The target is a BAR domain-containing protein from Araneoidea, possibly just one domain of it: MDALKTKRKSLRTSFTATANKLKECLAKKEDAKDGDKLRALNSQLEDKFLRLDEIQNKISSLLLENTDTAAEYETDFQAAEDYRDNFLELINPS

The starting binder is a nanobody of 113 residues: QVQLQESGGGLVQPGGSLRLSCAASGTDFSLLFLGWYRQAPGKERELVASINSKGGPTYAESVEGRFTISRDNVKNTLYLQMNSLKPEDTAMYYCRDYDTDSWGQGTQVTVSS

The two are predicted to dock like this:
């Protein structure tokens, strides 16, 4: 459990940093038209999300196996879904 | 690196109100999933309320209708408005950032005559 949470924390930190870079690029008109830069950032976010999803599935399974942590599962799941929604908004801004 | 600092705790009479604040720094506050926990002496830390990045709140049954969680993305501050306080609400209150699993140091709320 602790090792998985450490990996999740590190990957979430990296995801947030990359997401912030994408937001900054989209806010600057000249950078928002740089297709190669935007594609690289989107690819990085997609890779980080897939790896987060794998770690999250393992953490969720462990939380559900223990009655002491089962209540934590629901809030942990909602937090993970919030990450997912934010990621989808970044790659599909409309 | 997220840093969290709670404030607004204190001594209050039953039926009174307090507003807790949690200032966050070191990240984009608008993307965070945030929550308030509390821990009374001799008890385990328990969830009081949480709020998603879009402002959608969730409450523990023991506080629903009395407490309101909110966020101010301009001030990077999480709030907990606590009304109709009871002695059972006496605890150390902590804010949490779920994105980095970070905790504040806590603020004491004491409800006593």
């Amino acid at each position: 459990m602790d090792a998985l949470k450490t990996k999740r924390k590190s990957l979430r930190t990296s995801f947030t940093a990359t997401a912030n870079k994408l937001k900054e690029c989209l806010a600057k008109k000249e950078d928002a038209k740089d297709g190669d830069k935007l594609r690289a950032l989107n690819s990085q976010l997609e890779d980080k999300f897939l790896r987060l999803d794998e770690i999250q599935n393992k953490i969720s399974s462990l939380l559900l196996e223990n009655t002491d942590t089962a209540a934590e599962y629901e809030t942990d799941f909602q937090a993970a879904e919030d990450y997912r929604d934010n990621f989808l908004e970044l790659i599909n801004p409309s | 690196q997220v840093q969290l600092q709670e404030s607004g705790g204190g001594l209050v009479q039953p039926g009174g109100s307090l507003r807790l604040s949690c200032a966050a720094s070191g990240t984009d506050f608008s993307l965070l999933f945030l929550g308030w926990y509390r821990q009374a002496p001799g008890k385990e830390r328990e969830l009081v309320a949480s709020i998603n990045s879009k402002g959608g709140p969730t409450y523990a049954e023991s506080v629903e209708g009395r407490f309101t969680i909110s966020r101010d993305n301009v001030k990077n501050t999480l709030y907990l408005q606590m009304n109709s306080l009871k002695p059972e609400d006496t605890a150390m209150y902590y804010c949490r950032d779920y994105d980095t699993d970070s905790w504040g140091q806590g603020t004491q709320v004491t409800v006593s005559s």

The site is helical. One stretch of the target offers the positive charges of Lys5, Arg8, Lys9 and Arg12. Another, from Glu72 to Phe87, mixes acidic and polar residues with the nonpolar surfaces of Ala79 and Tyr83. Numbering is sequential along each chain and follows no antibody scheme.

All structures and binding effects here are computed predictions, not experimental findings. Each design mutates the binder in the best design so far and is compared with it.

## Design 1

We begin with p.Phe33Asn + p.Asp99Tyr. Binder Phe33, in the CDR1 loop, lies across target Thr75, Gln78, Ala79 and Asp82, while Asp99, in CDR3, rests on target Tyr83. Can you tell me whether these mutations damage the interface?

Result: Yes, predicted binding suffers badly, and the binder has no reliable placement. Losing the broad phenyl ring is a plausible cause, but either mutation could be responsible. We keep the starting design.

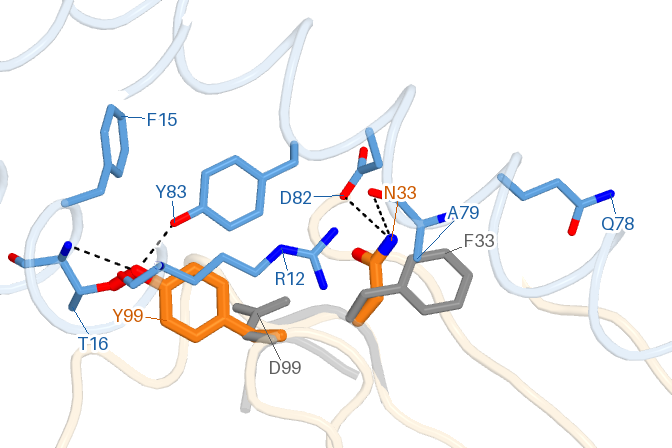
The site of p.Phe33Asn + p.Asp99Tyr, with old side chains in gray, new ones in orange and target residues, including Ala79, Asp82 and Tyr83, in blue. These views use one predicted model apiece and draw its polar contacts as dashes; some don't hold up in repeat predictions, and the text doesn't count them.

## Design 2

The mutation p.Asp28Thr removes a negative charge from CDR1, where the aspartate only grazes target Asn20. Would you say it raises binding?

Result: It doesn't; it lowers predicted binding and leaves the binder's position uncertain. So faint a contact does not explain the loss.

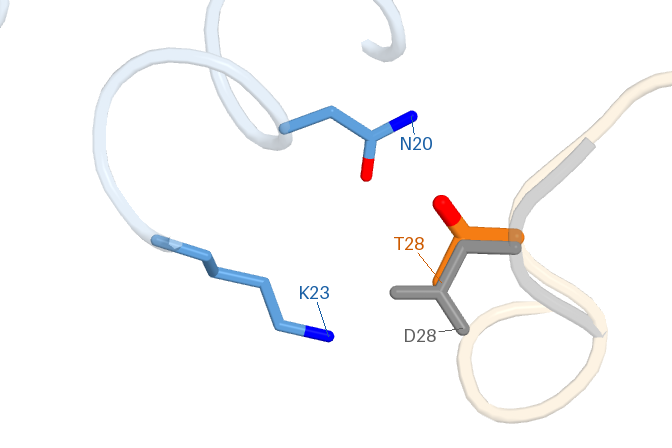
The mutation p.Asp28Thr, overlaid on the earlier pose beside target Asn20 and Lys23.

## Design 3

With p.Ser53Tyr + p.Thr100Trp, small side chains become large aromatic ones. Ser53, in CDR2, hydrogen-bonds to target Asp82 and Asn86, and Thr100, in CDR3, leans on target Lys9. Is binding compromised?

Result: Yes, severely so in the prediction, and no convincing complex forms. Tyrosine may be too bulky for the close polar contacts that serine makes, though the tryptophan could also be at fault.

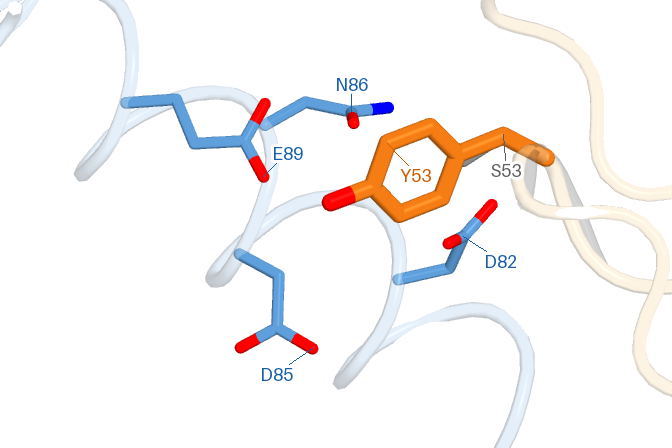
The mutation p.Ser53Tyr, overlaid on the earlier pose near target Asp82, Asp85, Asn86 and Glu89.

## Design 4

Now take p.Phe33Val alone. The binder's ring, which covers target Thr75, Gln78, Ala79 and Asp82, gives way to a smaller hydrophobic group. Does that damage the interface?

Result: Yes, binding is expected to suffer greatly, and the binder cannot be placed with confidence. Being hydrophobic seems insufficient here, probably because valine cannot span neighbouring helical turns as the ring does.

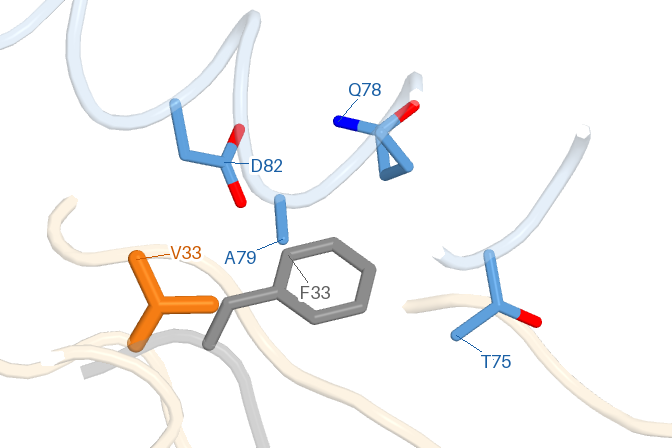
The mutation p.Phe33Val, with target Thr75, Gln78, Ala79 and Asp82.

## Design 5

Consider p.Thr58His + p.Asp99Arg. Thr58, in CDR2, just brushes target Gln78, and Asp99, in CDR3, sits against target Tyr83. Can you say whether this pair raises binding?

Result: It doesn't; computed binding falls sharply, with no dependable arrangement of the chains. The new arginine may be repelled by nearby target Arg12, but we cannot separate its effect from the histidine's.

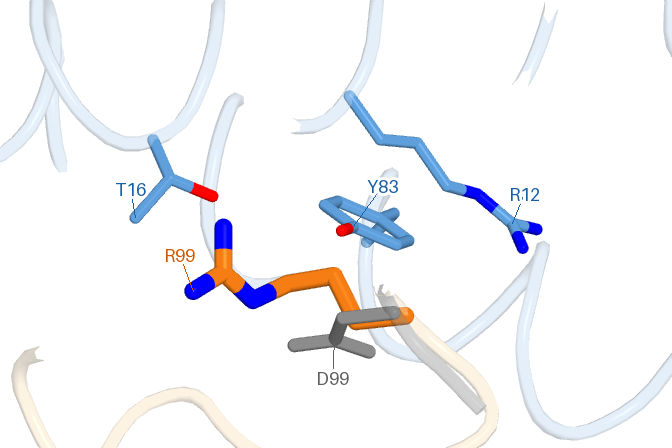
The mutation p.Asp99Arg, overlaid on the earlier pose near target Arg12, Thr16 and Tyr83.

## Design 6

The mutation p.Phe33Tyr adds a hydroxyl to the binder ring that meets target Thr75, Gln78, Ala79 and Asp82. Tell me, does it compromise binding?

Result: Yes, modelled binding is weaker and the placement doubtful, although the loss is smaller than with valine. Keeping the ring probably helps, while the hydroxyl may crowd the helix or be costly to bury.

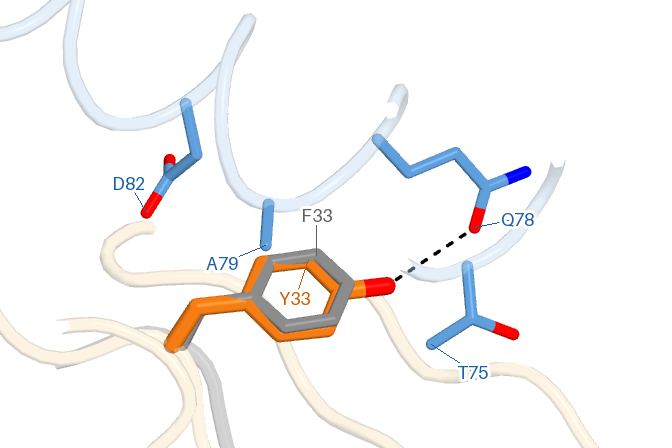
The mutation p.Phe33Tyr, with target Thr75, Gln78, Ala79 and Asp82.

## Design 7

In p.Ser50Gly + p.Tyr98Phe, both positions lose a hydroxyl. Ser50, in CDR2, lightly touches target Thr75 and Gln78. Tyr98, in CDR3, lies on target Thr75 and Ala79 and makes a backbone hydrogen bond to target Arg12. Does binding rise?

Result: It doesn't; the prediction is far poorer and gives no trustworthy complex. Glycine may loosen CDR2, or the tyrosine hydroxyl may matter, but the contacts do not settle it.

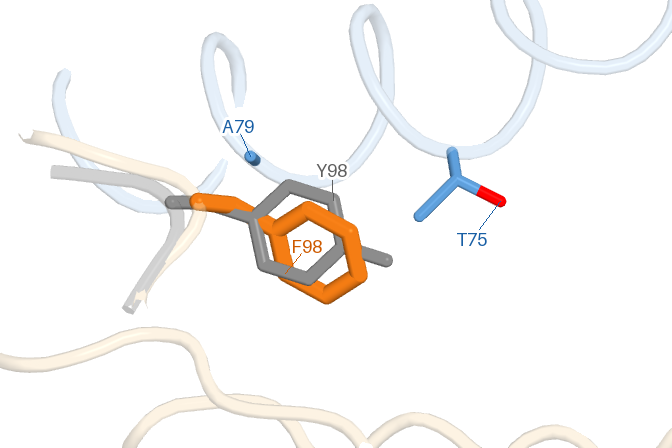
The mutation p.Tyr98Phe, overlaid on the earlier pose beside target Thr75 and Ala79.

## Design 8

Next is p.Leu31Lys + p.Tyr98Asn. Leu31, in CDR1, meets target Asn86 through packing and a backbone hydrogen bond, while binder Tyr98 covers target Thr75 and Ala79. Can you tell me if binding is compromised?

Result: Yes, predicted binding is much weaker, and the binder finds no clear seat. Both mutations trade packing surface for polar groups, which likely hurts, though neither is tested alone.

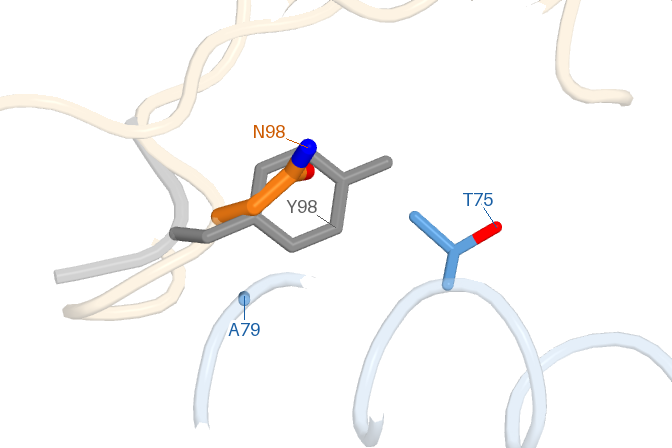
The mutation p.Tyr98Asn, overlaid on the earlier pose beside target Thr75 and Ala79.

## Design 9

Still working from the starting design, we have p.Thr27Asn + p.Thr100Asp. Thr27, in CDR1, makes no lasting contact with the target, and binder Thr100 rests on target Lys9. Would you expect damage to the interface?

Result: No, predicted binding benefits, and both mutations are carried forward. Binder Asn27 still has no steady partner, and Asp100 only skims target Lys9. Elsewhere, binder Leu31 reaches target Thr16, and binder Thr58 and Tyr98 gain hydrogen bonds to target Gln78 and Asp76, respectively. A negative charge may suit the basic helix, or the loops may settle differently; neither mutation can take sole credit.

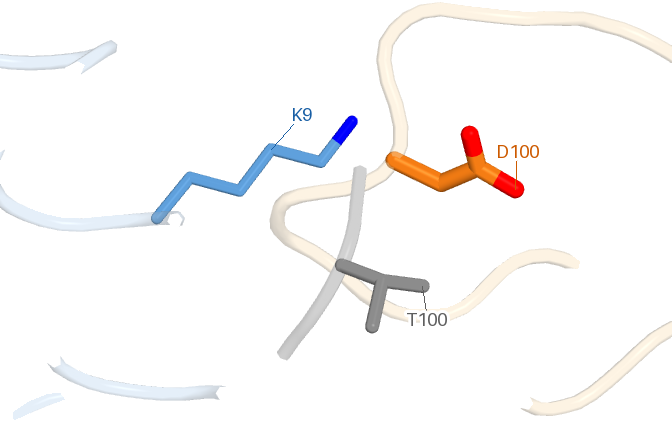
The mutation p.Thr100Asp beside target Lys9, with the old binder overlaid on the new pose.

## Design 10

The mutation p.Asp99Ile replaces a charge with a branched hydrocarbon. In the best design so far, binder Asp99 forms salt bridges with target Arg8 and Arg12 and lies against target Lys9 and Arg12. Does the exchange damage the interface?

Result: No, binding is predicted to improve, and we keep the mutation. Binder Ile99 nestles against target Arg12 and Tyr83, with a backbone hydrogen bond to that arginine. Binder Arg96 gains a salt bridge to target Glu72 but approaches the like charge of target Lys5. The hydrogen bonds gained in design 9 disappear, as does the contact between binder Leu47 and target Thr75. Nonpolar packing may be worth more here than salt bridges, which must compete with water.

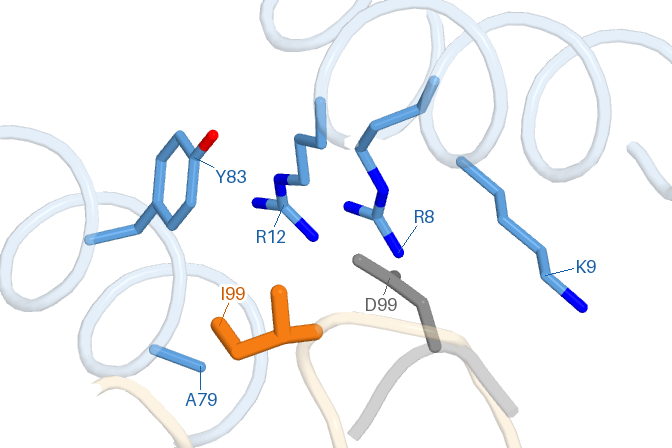
The mutation p.Asp99Ile, with target Arg8, Lys9, Arg12, Ala79 and Tyr83.

## Design 11

The pair p.Ser53Thr + p.Lys54Leu alters neighbours in CDR2. Binder Ser53 hydrogen-bonds to target Asp82 and Asn86, and binder Lys54 scarcely reaches the latter. Would you say binding rises?

Result: It doesn't; computed binding drops steeply, with no secure placement. Threonine keeps a hydroxyl, but its extra methyl may disturb the hydrogen-bond geometry. Losing a lysine near an acidic surface could also contribute.

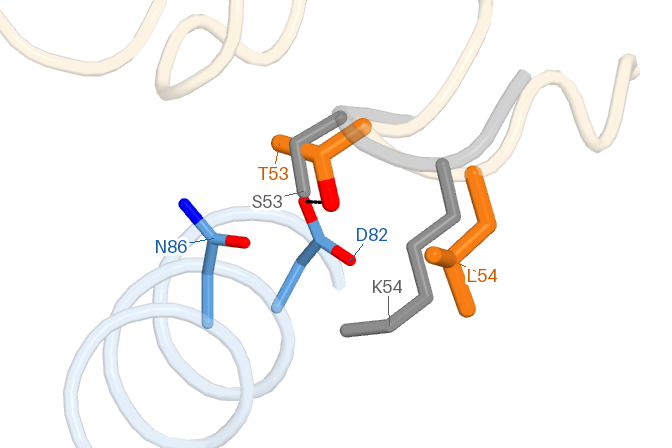
The mutations p.Ser53Thr + p.Lys54Leu, with target Asp82 and Asn86.

## Design 12

In CDR3, consider p.Tyr98Met + p.Asp101Glu. Binder Tyr98 lies on target Thr75 and Ala79. Binder Asp101 forms a salt bridge with target Arg8, touches target Lys5 and sits near the like-charged target Asp76. Is binding compromised?

Result: Yes, heavily, according to a prediction that leaves the complex unresolved. Flexible methionine may be a poor substitute for a flat ring, or glutamate may carry its charge too far out.

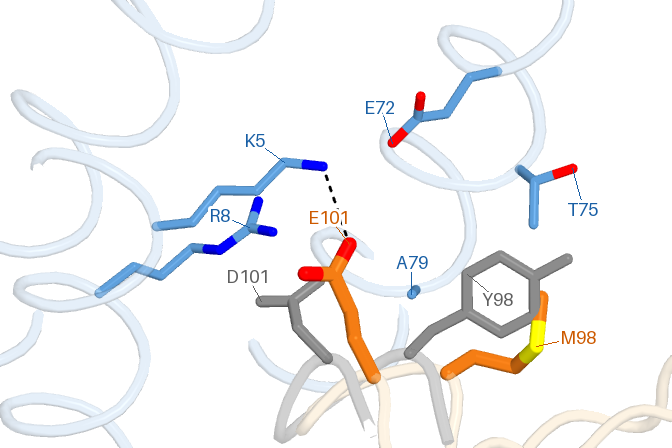
The mutations p.Tyr98Met + p.Asp101Glu, with target Lys5, Arg8, Glu72, Thr75 and Ala79.

## Design 13

With p.Tyr98Trp + p.Asp100Ser, the binder's ring over target Thr75 and Ala79 grows, and the residue against target Lys9 loses its charge. Can you tell me whether the interface is damaged?

Result: No, modelled binding benefits, and this becomes the best design so far. Binder Trp98 covers the same residues and makes a backbone hydrogen bond to target Arg12, while binder Ser100 stays against target Lys9. Framework Leu47 regains target Thr75, and binder Ile99 loses its packing against target Arg12. The larger ring may fill the surface better, although the serine could share the credit.

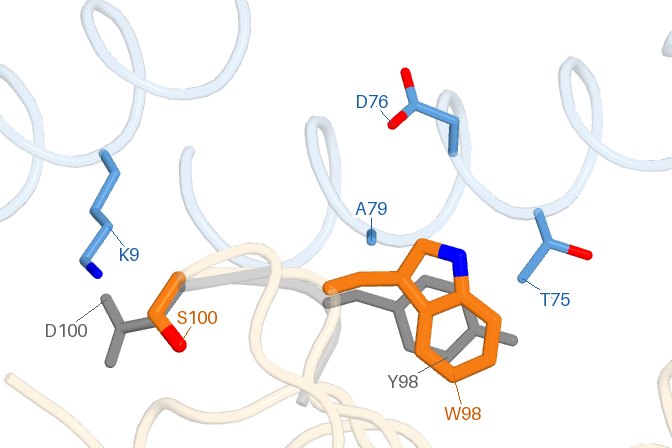
The mutations p.Tyr98Trp + p.Asp100Ser, with target Lys9, Thr75, Asp76 and Ala79.

## Design 14

Take p.Leu31Ala + p.Ser102Pro. Binder Leu31 now presses against target Asn86 and Phe87, and Ser102, in CDR3, has a glancing contact with target Lys9. Does this pair raise binding?

Result: It doesn't; predicted binding is far lower, and no credible pose emerges. Alanine probably gives up leucine's packing, and proline may distort the CDR3 backbone. Either could be enough.

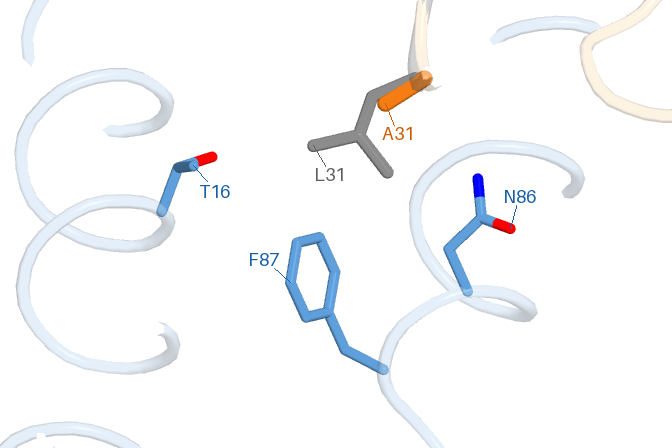
The mutation p.Leu31Ala, overlaid on the earlier pose near target Thr16, Asn86 and Phe87.

## Design 15

Now comes p.Trp98Tyr + p.Ile99Asn. Binder Trp98 covers target Thr75 and Ala79, binder Ile99 meets target Tyr83, and both make backbone hydrogen bonds to target Arg12. Tell me, is binding compromised?

Result: Yes, computed binding weakens. Binder Tyr98 keeps the tryptophan's contacts, whereas Asn99 keeps its backbone bond but loses target Tyr83. Binder Leu31 also loses target Phe87 and gains a backbone hydrogen bond to target Asn86. This fits a preference for nonpolar packing at position 99, though the smaller ring at 98 may matter too.

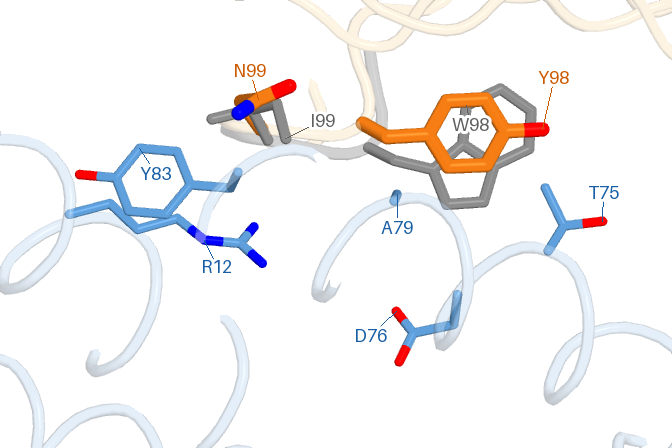
The mutations p.Trp98Tyr + p.Ile99Asn, with target Arg12, Thr75, Asp76, Ala79 and Tyr83.

## Design 16

The mutation p.Asp101Asn keeps the shape but removes the charge of the binder residue that pairs with target Arg8, touches target Lys5 and lies near target Asp76. Can you say whether it raises binding?

Result: It doesn't; predicted binding falls a long way, and the binder's placement becomes unreliable. The salt bridge apparently outweighs any repulsion from target Asp76.

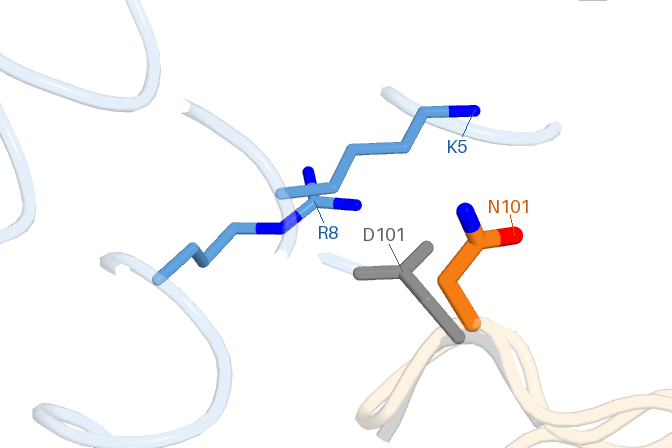
The mutation p.Asp101Asn, overlaid on the earlier pose beside target Lys5 and Arg8.

## Design 17

Both mutations in p.Asp28Asn + p.Phe33Gly fall in CDR1. Binder Asp28 now rests on target Thr16, and binder Phe33 still spans target Thr75, Gln78, Ala79 and Asp82. Do they compromise binding?

Result: Yes, the expected loss is large, with no well-defined complex. Removing the ring is a likely cause, given the other variants at position 33, but losing the aspartate may add to it.

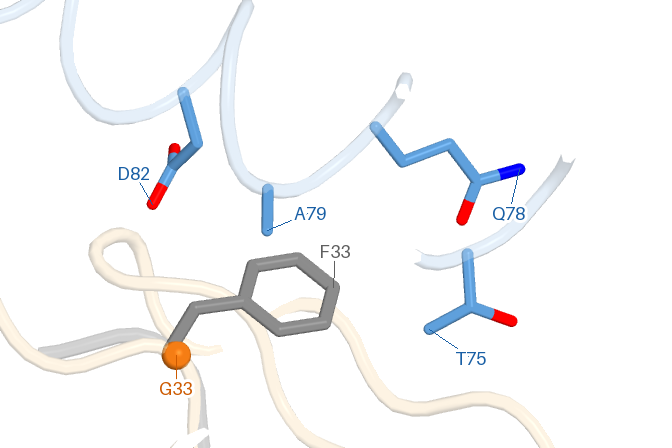
The mutation p.Phe33Gly, overlaid on the earlier pose near target Thr75, Gln78, Ala79 and Asp82.

## What does this target want from a binder?

Design 13 is the best overall, with a confidently modelled interface and far better predicted binding than the start. It carries p.Thr27Asn + p.Tyr98Trp + p.Asp99Ile + p.Thr100Ser.

Its sequence is: QVQLQESGGGLVQPGGSLRLSCAASGNDFSLLFLGWYRQAPGKERELVASINSKGGPTYAESVEGRFTISRDNVKNTLYLQMNSLKPEDTAMYYCRDWISDSWGQGTQVTVSS

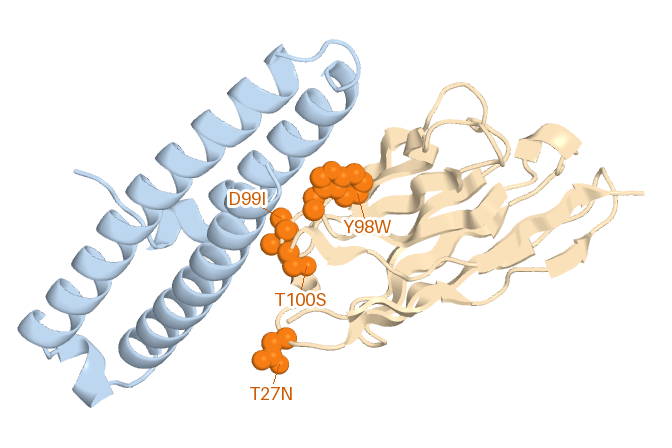
The whole final complex, with the target in pale blue, the binder in pale orange and side chains that differ from the start as orange spheres.

The predictions favor aromatic rings at binder positions 33 and 98, over target Thr75 and Ala79, with phenylalanine and tryptophan in the best design. Beside them they favor branched nonpolar side chains: binder Ile99 against target Tyr83, and binder Leu31 against target Asn86 and Phe87. Polar contacts flank this packing, with binder Ser53 bonding to target Asp82 and Asn86, the CDR3 backbone to target Arg12, and the negative binder Asp101 to target Arg8. Binder position 100 accepts several small polar residues.

Single mutations directly support binder Phe33, Ile99 and Asp101, and also Asp28, for less clear reasons. The other preferences rest on paired mutations and are less certain. The predictions argue against shrinking Phe33 or adding a hydroxyl to it, against neutralizing Asp101 and, more tentatively, against enlarging Ser53, shortening Leu31 or removing the ring at position 98.